# Editing a nanobody against a DnaK suppressor protein-like domain

The target is a DnaK suppressor protein-like N-terminal domain-containing protein from Gammaproteobacteria: MTIDLQAKKAELLSKREELLNRLDAIKKDYANGLSADSEEQALQLENAEVLAEISRVTNEDLQKVTQAIERIEHELAQ

The starting nanobody, numbered sequentially rather than by an antibody scheme: DVQLQASGGGSVQAGGSLRLSCVASQNILSFRMLGWYRQVPGSQRERVALIYVTYIGYAGSVEGRFTISRDNAKNSIYLQMNNLKPEDSAVYYCRAVNSGDYWGQGTQVTVSS

In silico complex, binder last:
């Protein structure tokens, strides 16, 4: 029981790190501009829309993962 | 000077499968975004699937039927298309993005009812 919860927590912590790294990458790519060498405004808009969508989904997943970790930490403290 | 070579299109009956391939002329790990797009004559090009770092996303119309993947050793990305429908008929283009934005020449997919 406790070993299973610790293994699950480790998986969730790894997932949280992946999601945080993705948000950091999105922040850098948004600041620098994907396709910065391209002068086509339609491509810049497409890239910005894609980054915004991925950011939204990633934040939703991060919230779910964070809540799952908190639940496991509460169970382990009992 | 990045070149993308798409292949694997063809004609198939509805319910069939195809696998598209796209080979890049340089290391695909250098790209922040990799994807497949499709276009039907007279319509705007539509995003079908993408990889951004470790994120993978699909258009709702293909989710559960199409799978994007990559093979870093072969500098290739793939699109596995299962349970194909006539509305999937289009020219499919691979795309790779870093500071530049690169497109393959397209490969035709035709699905007969």
């Amino acid at each position: 029981m406790t070993i299973d919860l610790q293994a699950k927590k480790a998986e969730l912590l790894s997932k949280r790190e992946e999601l945080l790294n993705r948000l950091d990458a999105i922040k850098k790519d948004y600041a620098n501009g994907l396709s910065a060498d391209s002068e086509e405004q339609a491509l810049q808009l497409e890239n910005a829309e894609v980054l915004a969508e991925i950011s939204r989904v990633t934040n939703e997943d991060l919230q779910k993962v964070t809540q799952a970790i908190e639940r496991i930490e509460h169970e382990l403290a009992q | 000077d990045v070149q993308l070579q798409a292949s694997g299109g063809g004609s198939v009956q509805a319910g069939g499968s195809l696998r598209l391939s796209c080979v890049a002329s340089q290391n695909i790990l250098s790209f922040r975004m990799l994807g497949w797009y499709r276009q039907v004559p007279g319509s705007q090009r539509e995003r079908v699937a993408l990889i951004y770092v470790t994120y993978i996303g699909y258009a709702g119309s293909v989710e559960g039927r199409f799978t994007i993947s990559r093979d870093n050793a072969k500098n290739s990305i793939y699109l596995q298309m299962n349970n194909l429908k006539p509305e999937d008929s289009a020219v499919y283009y691979c795309r790779a993005v870093n500071s530049g934005d690169y497109w393959g020449q397209g490969t035709q997919v035709t699905v007969s009812s």

All structures and outcomes here are computed predictions, untested by experiment.

## CDR3 and its neighbours at the interface

What does leucine in place of the binder's Asp101, in CDR3, do?

Prediction: The candidate ranks worse than the starting design, our first incumbent. Asp101 hydrogen-bonds to target Ser35 and rests against both it and Leu43. Leucine keeps only the Leu43 contact, and binder Ser99 loses its hydrogen bonds to target Asp37. This target loop seems to prefer a polar partner.

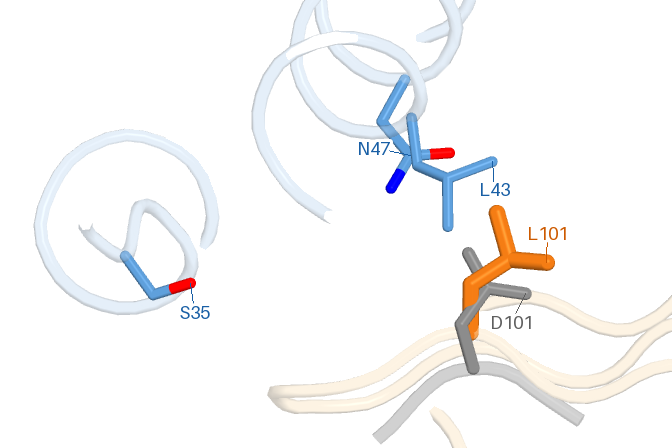
Leucine (orange) in place of Asp101 (gray), with target Ser35, Leu43 and Asn47 in blue. The close-ups each come from a single predicted structure, whose polar contacts are dashed; the text goes by what most predictions agree on, which may be fewer bonds.

How does serine fare in place of the binder's Asp101?

Prediction: Modelled binding is weaker. Serine only grazes target Ser35 and Leu43, and the hydrogen bond disappears. Polarity alone is apparently insufficient; aspartate's reach or charge may matter too.

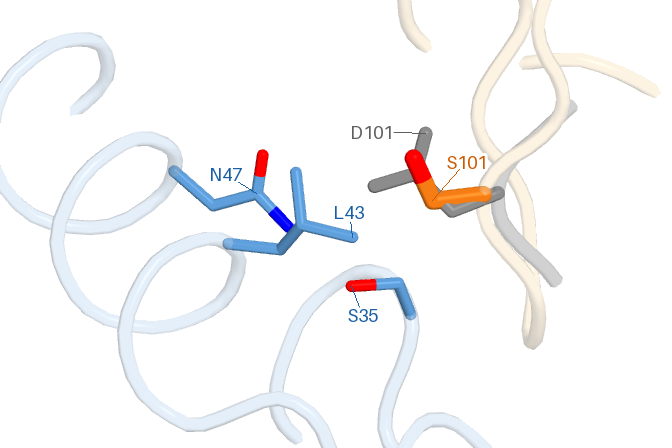
Serine in place of Asp101, with target Ser35, Leu43 and Asn47.

What if the binder takes glutamine in place of Leu50 in CDR2 and arginine in place of Ser99 in CDR3?

Prediction: The pair ranks far worse, with no reliable bound arrangement. In the incumbent, Leu50 lies against target Val50, while Ser99 hydrogen-bonds to target Ala36 and Asp37. One edit makes a hydrophobic contact polar and the other adds bulk beside the loop, but their effects cannot be separated.

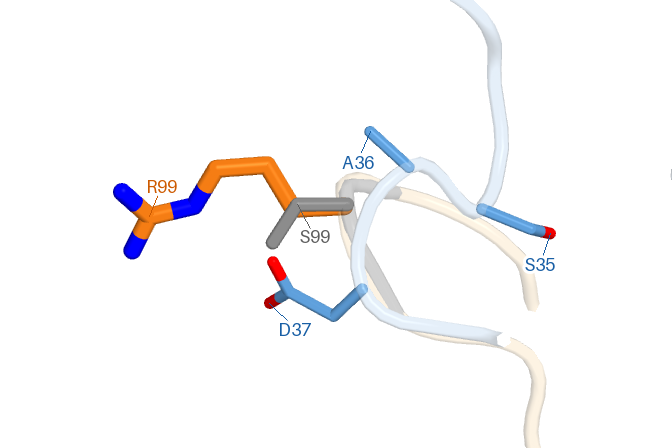
Arginine in place of Ser99, overlaid on the incumbent's pose, with target Ser35, Ala36 and Asp37.

What comes of arginine in place of both Gly100 and Asp101 in the binder's CDR3?

Prediction: The modelled interface deteriorates. Gly100 brushes target Ser35 and Asp37, whereas Arg100 finds no lasting partner. Arg101 hydrogen-bonds to the backbone of target Ser35 but gives up Leu43. Farther off, binder Met33 and Leu50 lose target Val50, suggesting that the disturbance spreads beyond CDR3.

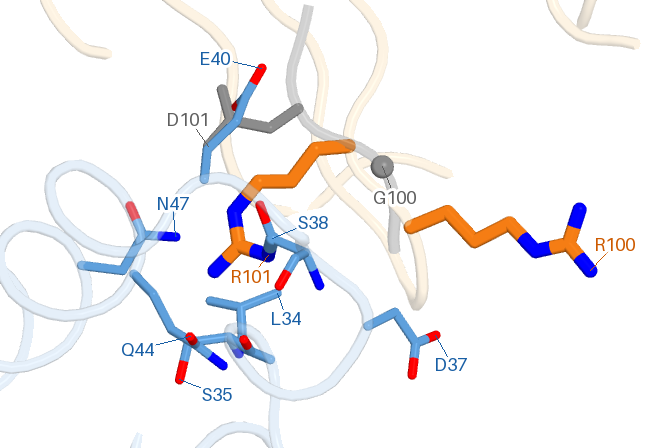
Arginines in place of Gly100 and Asp101, with target residues including Leu34, Ser35 and Asp37.

## The hydrophobic face of a target helix

What happens with leucine in place of the binder's Tyr55, in CDR2?

Prediction: This candidate is far inferior by the score and cannot be placed confidently on the target. Tyr55 lies across target Arg22, Ile54 and Val57. Leucine is hydrophobic too, but probably lacks the length and flat surface to cover that patch.

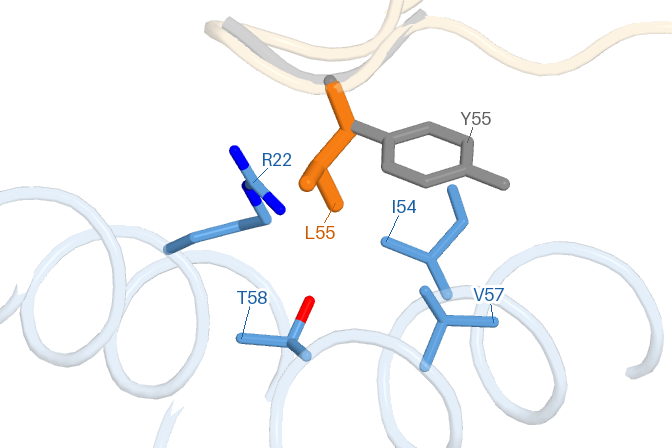
Leucine in place of Tyr55, overlaid on the incumbent's pose, with target Arg22, Ile54, Val57 and Thr58.

And alanine in place of the binder's Met33, in CDR1?

Prediction: The edit is computed to be unfavorable. Methionine reaches target Val50, while alanine makes no consistent contact. The binder shifts, and its Arg32 and Val97 come away from target Leu34. A larger nonpolar side chain here may help seat the nanobody.

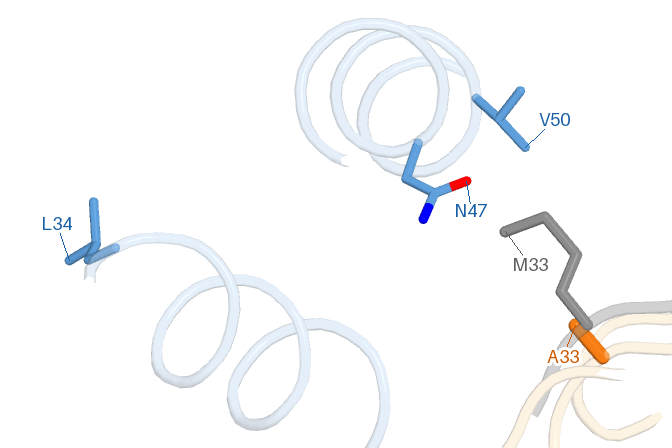
Alanine in place of Met33, with target Leu34, Asn47 and Val50.

## The charged borders

How does the binder respond to leucine in place of Val53 in CDR2, together with arginine in place of Gly100?

Prediction: Computed binding is stronger, and this candidate becomes the incumbent. Leu53, like valine, only skims target Ala25. Arg100 now settles against target Asp37, a plausible match of opposite charges, although binder Asn98 loses its backbone hydrogen bond to target Ser35.

Unlike the earlier double-arginine candidate, this one keeps Asp101, which may help position its neighbour. Still, neither edit is tested alone, so the gain belongs to the pair.

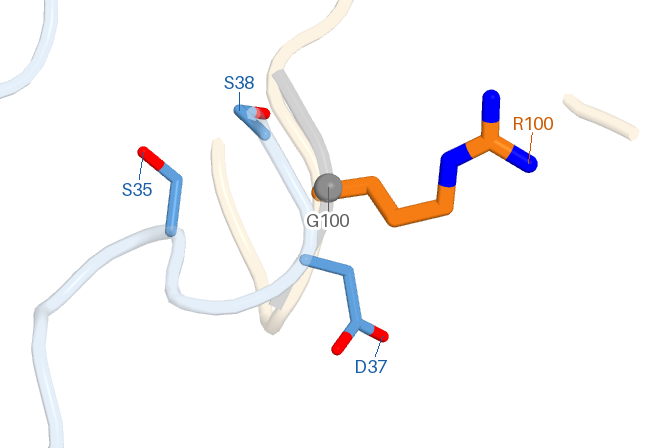
Arginine in place of Gly100, with target Ser35, Asp37 and Ser38.

What follows from aspartate in place of Arg32 in the binder's CDR1 and serine in place of Thr54 in its CDR2?

Prediction: The candidate ranks far worse and adopts a different pose. The salt bridge from Arg32 to target Asp29 is gone, with Asp32 hydrogen-bonding to target Asn59 instead. Ser54 keeps none of threonine's hydrogen bonds to target Glu18 and Arg22. Repulsion between the aspartates is a reasonable suspect, though the second edit may contribute.

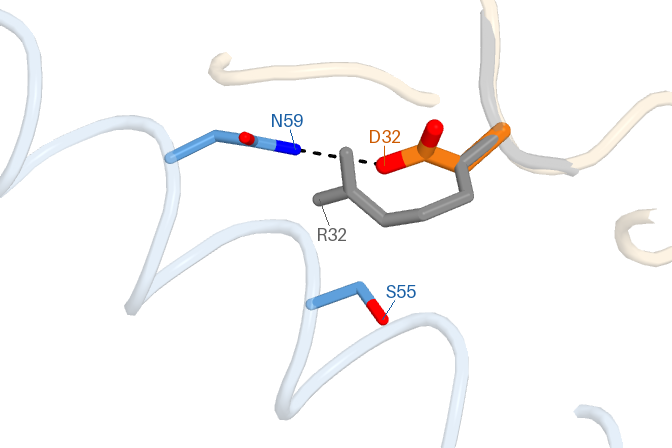
Aspartate in place of Arg32, with the incumbent overlaid on the new pose beside target Ser55 and Asn59.

## CDR2 against the target helices

Suppose the binder has glycine in place of Tyr52 in CDR2 and serine in place of Asp101: what then?

Prediction: The combination is computed to be highly unfavorable, and no dependable pose emerges. Tyr52 nestles among target Arg22, Ala25, Ile26, Asp29, Leu51 and Ile54, hydrogen-bonding to Asp29 and the backbone of Ala25 and Ile26. Glycine presumably leaves that space empty. However, serine at 101 already ranks worse by itself, so glycine cannot take all the blame.

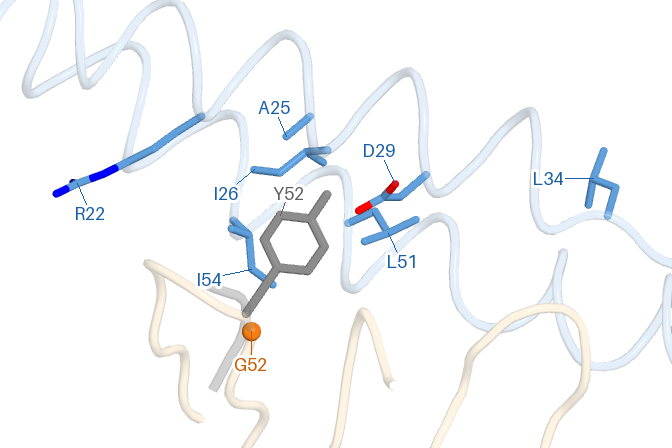
Glycine in place of Tyr52, with target residues including Ala25, Ile26, Asp29 and Leu51.

What about tryptophan in place of the binder's Tyr52?

Prediction: Expected binding is much weaker, again without a trustworthy pose. Tryptophan is aromatic, but it is wider than tyrosine and lacks the hydroxyl suited to target Asp29 and the nearby backbone. Either difference could spoil the fit.

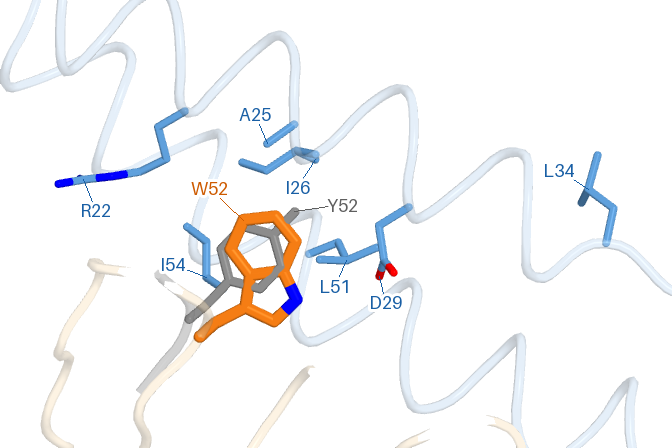
Tryptophan in place of Tyr52, with target residues including Arg22, Ile26, Asp29 and Ile54.

Where does glycine in place of the binder's Thr54 lead?

Prediction: The modelled interface improves, and the edit joins the incumbent. Threonine's hydrogen bonds to target Glu18 and Arg22 vanish, and binder Tyr52 loses its bond to the backbone of target Ala25. In exchange, the backbone of binder Leu53 bonds to target Arg22, and binder Arg32 bonds to the backbone of target Leu34. Glycine's small size and flexibility may let CDR2 settle more comfortably.

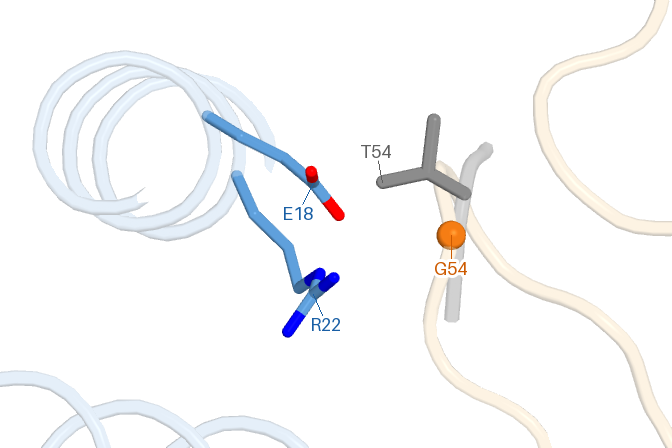
Glycine in place of Thr54, with target Glu18 and Arg22.

## Around the target loop

What is the effect of tryptophan in place of the binder's Met33?

Prediction: The candidate is superior by the score and becomes the incumbent. By this stage methionine makes only glancing contact with target Leu34 and Val50. Tryptophan presses against both and reaches target Leu51, so its broad ring plausibly fills a hydrophobic gap between loop and helix. Binder Arg95 also gains a salt bridge to target Glu39, while binder Tyr37 lets go of target Glu46.

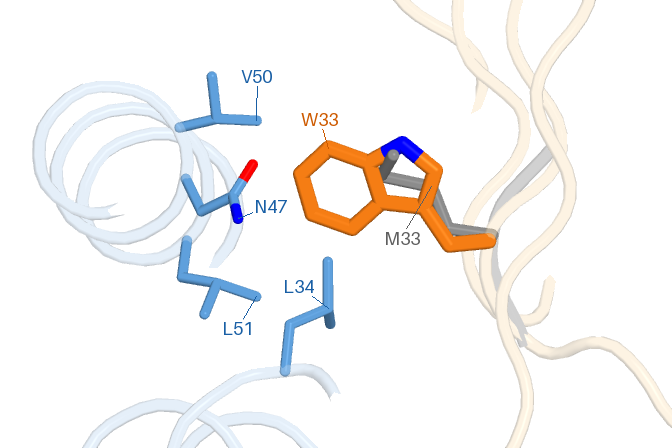
Tryptophan in place of Met33, with target Leu34, Asn47, Val50 and Leu51.

How does leucine in place of the binder's Ser99 compare?

Prediction: The ranking is essentially unchanged, and the incumbent keeps serine. Both residues make the same backbone-to-backbone hydrogen bond with target Ala36, which probably explains why this side-chain swap matters so little.

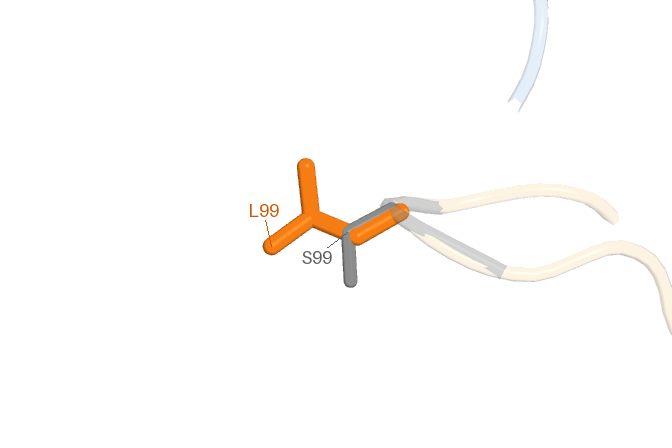
Leucine in place of Ser99, with no target residue near enough to draw.

## Side chains facing the helices

What does tryptophan do in place of the binder's Gly54?

Prediction: The modelled interface deteriorates sharply. Where glycine hardly meets the target, tryptophan lies against its Arg22, Ile26 and Ile54. But binder Trp33 loses target Leu51, binder Arg47 loses target Val50, and binder Arg32 loses its bond to target Leu34. Bulk here seems to buy local contact at the expense of the wider fit.

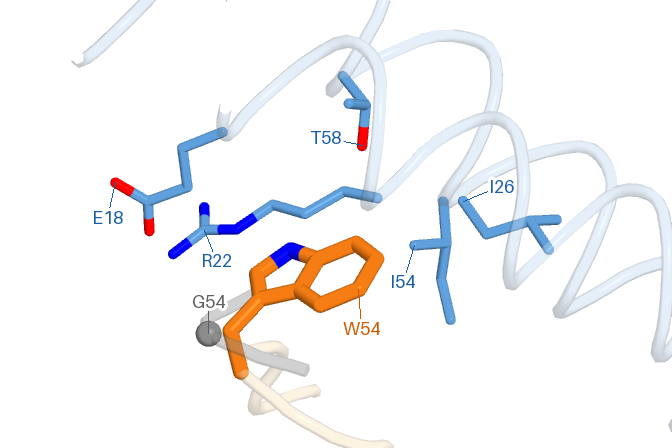
Tryptophan in place of Gly54, with target residues including Arg22, Ile26 and Ile54.

How does arginine fare in place of the binder's Trp33?

Prediction: It ranks far worse. Arginine forms a salt bridge with target Glu46, hydrogen-bonds to Asn47 and still touches Val50, but abandons Leu34 and Leu51. Binder Arg32 and Val97 lose target Leu34 too. The new polar bonds apparently cannot repay the lost hydrophobic cover, perhaps because charged groups must shed water to form them.

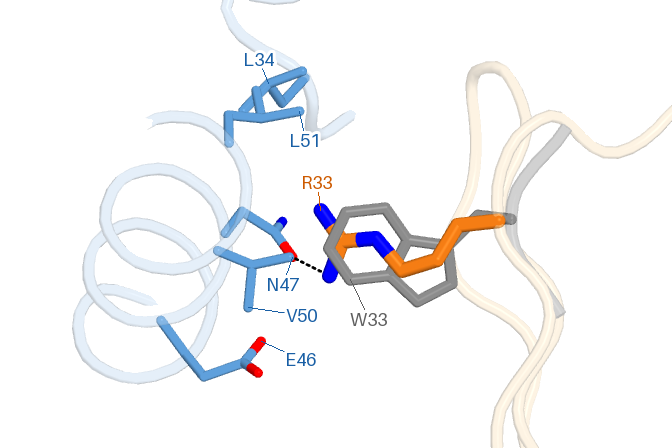
Arginine in place of Trp33, with target Leu34, Glu46, Asn47, Val50 and Leu51.

And what of phenylalanine in place of the binder's Tyr52?

Prediction: Computed binding is much weaker. The ring still sits among target Arg22, Ile26, Leu51 and Ile54, but the hydrogen bonds to target Asp29 and the backbone of Ala25 and Ile26 disappear. The pose shifts, and binder Trp33 loses target Leu34. Since only a hydroxyl is removed, that group likely holds the ring, and the binder with it, in register.

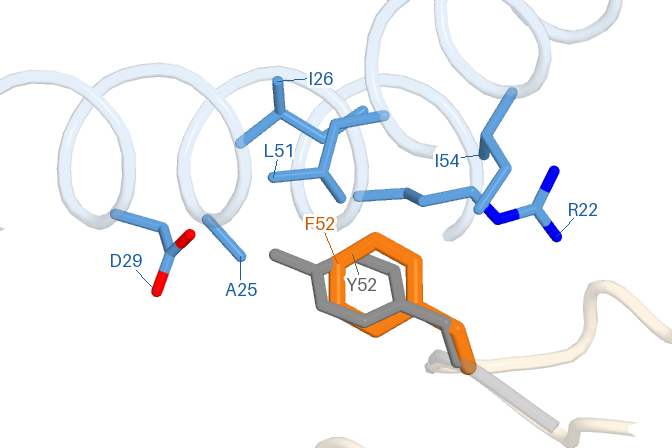
Phenylalanine in place of Tyr52, with target residues including Ala25, Ile26 and Asp29.

## What this target wants from a binder

The best design ranks far better than the start. It carries tryptophan in place of Met33, leucine in place of Val53, glycine in place of Thr54 and arginine in place of Gly100.

Its sequence: DVQLQASGGGSVQAGGSLRLSCVASQNILSFRWLGWYRQVPGSQRERVALIYLGYIGYAGSVEGRFTISRDNAKNSIYLQMNNLKPEDSAVYYCRAVNSRDYWGQGTQVTVSS

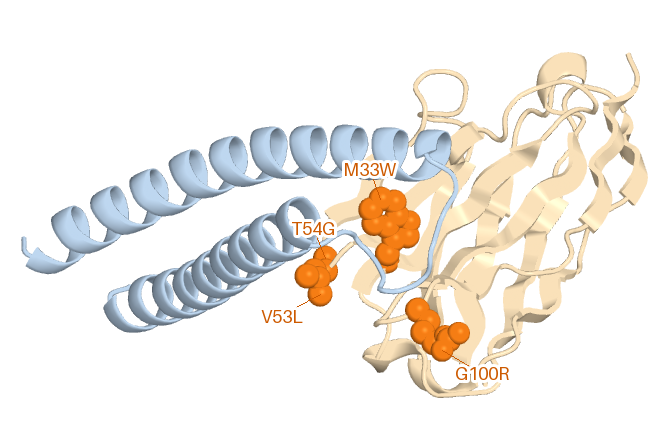
The whole final complex, with the target pale blue, the binder pale orange and side chains that differ from the start as orange spheres.

The predictions favor an aromatic core on the binder. Tyr52 supplies both a ring for packing and a hydroxyl for the region around target Asp29. Tyr55 covers target Arg22, Ile54 and Val57, and Trp33 spans target Leu34, Val50 and Leu51. Beside them, position 54 does best as glycine, with the backbone of binder Leu53 engaging target Arg22.

Around that core, the favored design meets acidic residues with arginines: binder Arg32, Arg47, Arg95 and Arg100 pair with target Asp29, Glu46, Glu39 and Asp37, respectively, though no candidate isolates these salt bridges. Aspartate is the best residue tried at binder position 101, even if it ends up near the like charge of target Glu39. Binder position 99 bonds through its backbone and accepts serine or leucine.

The predictions argue against replacing the binder's Tyr52 even with another aromatic, trading Tyr55 for leucine, crowding position 54, or making position 33 small or positively charged. They favor new contacts that fit with the aromatic core over those that loosen it.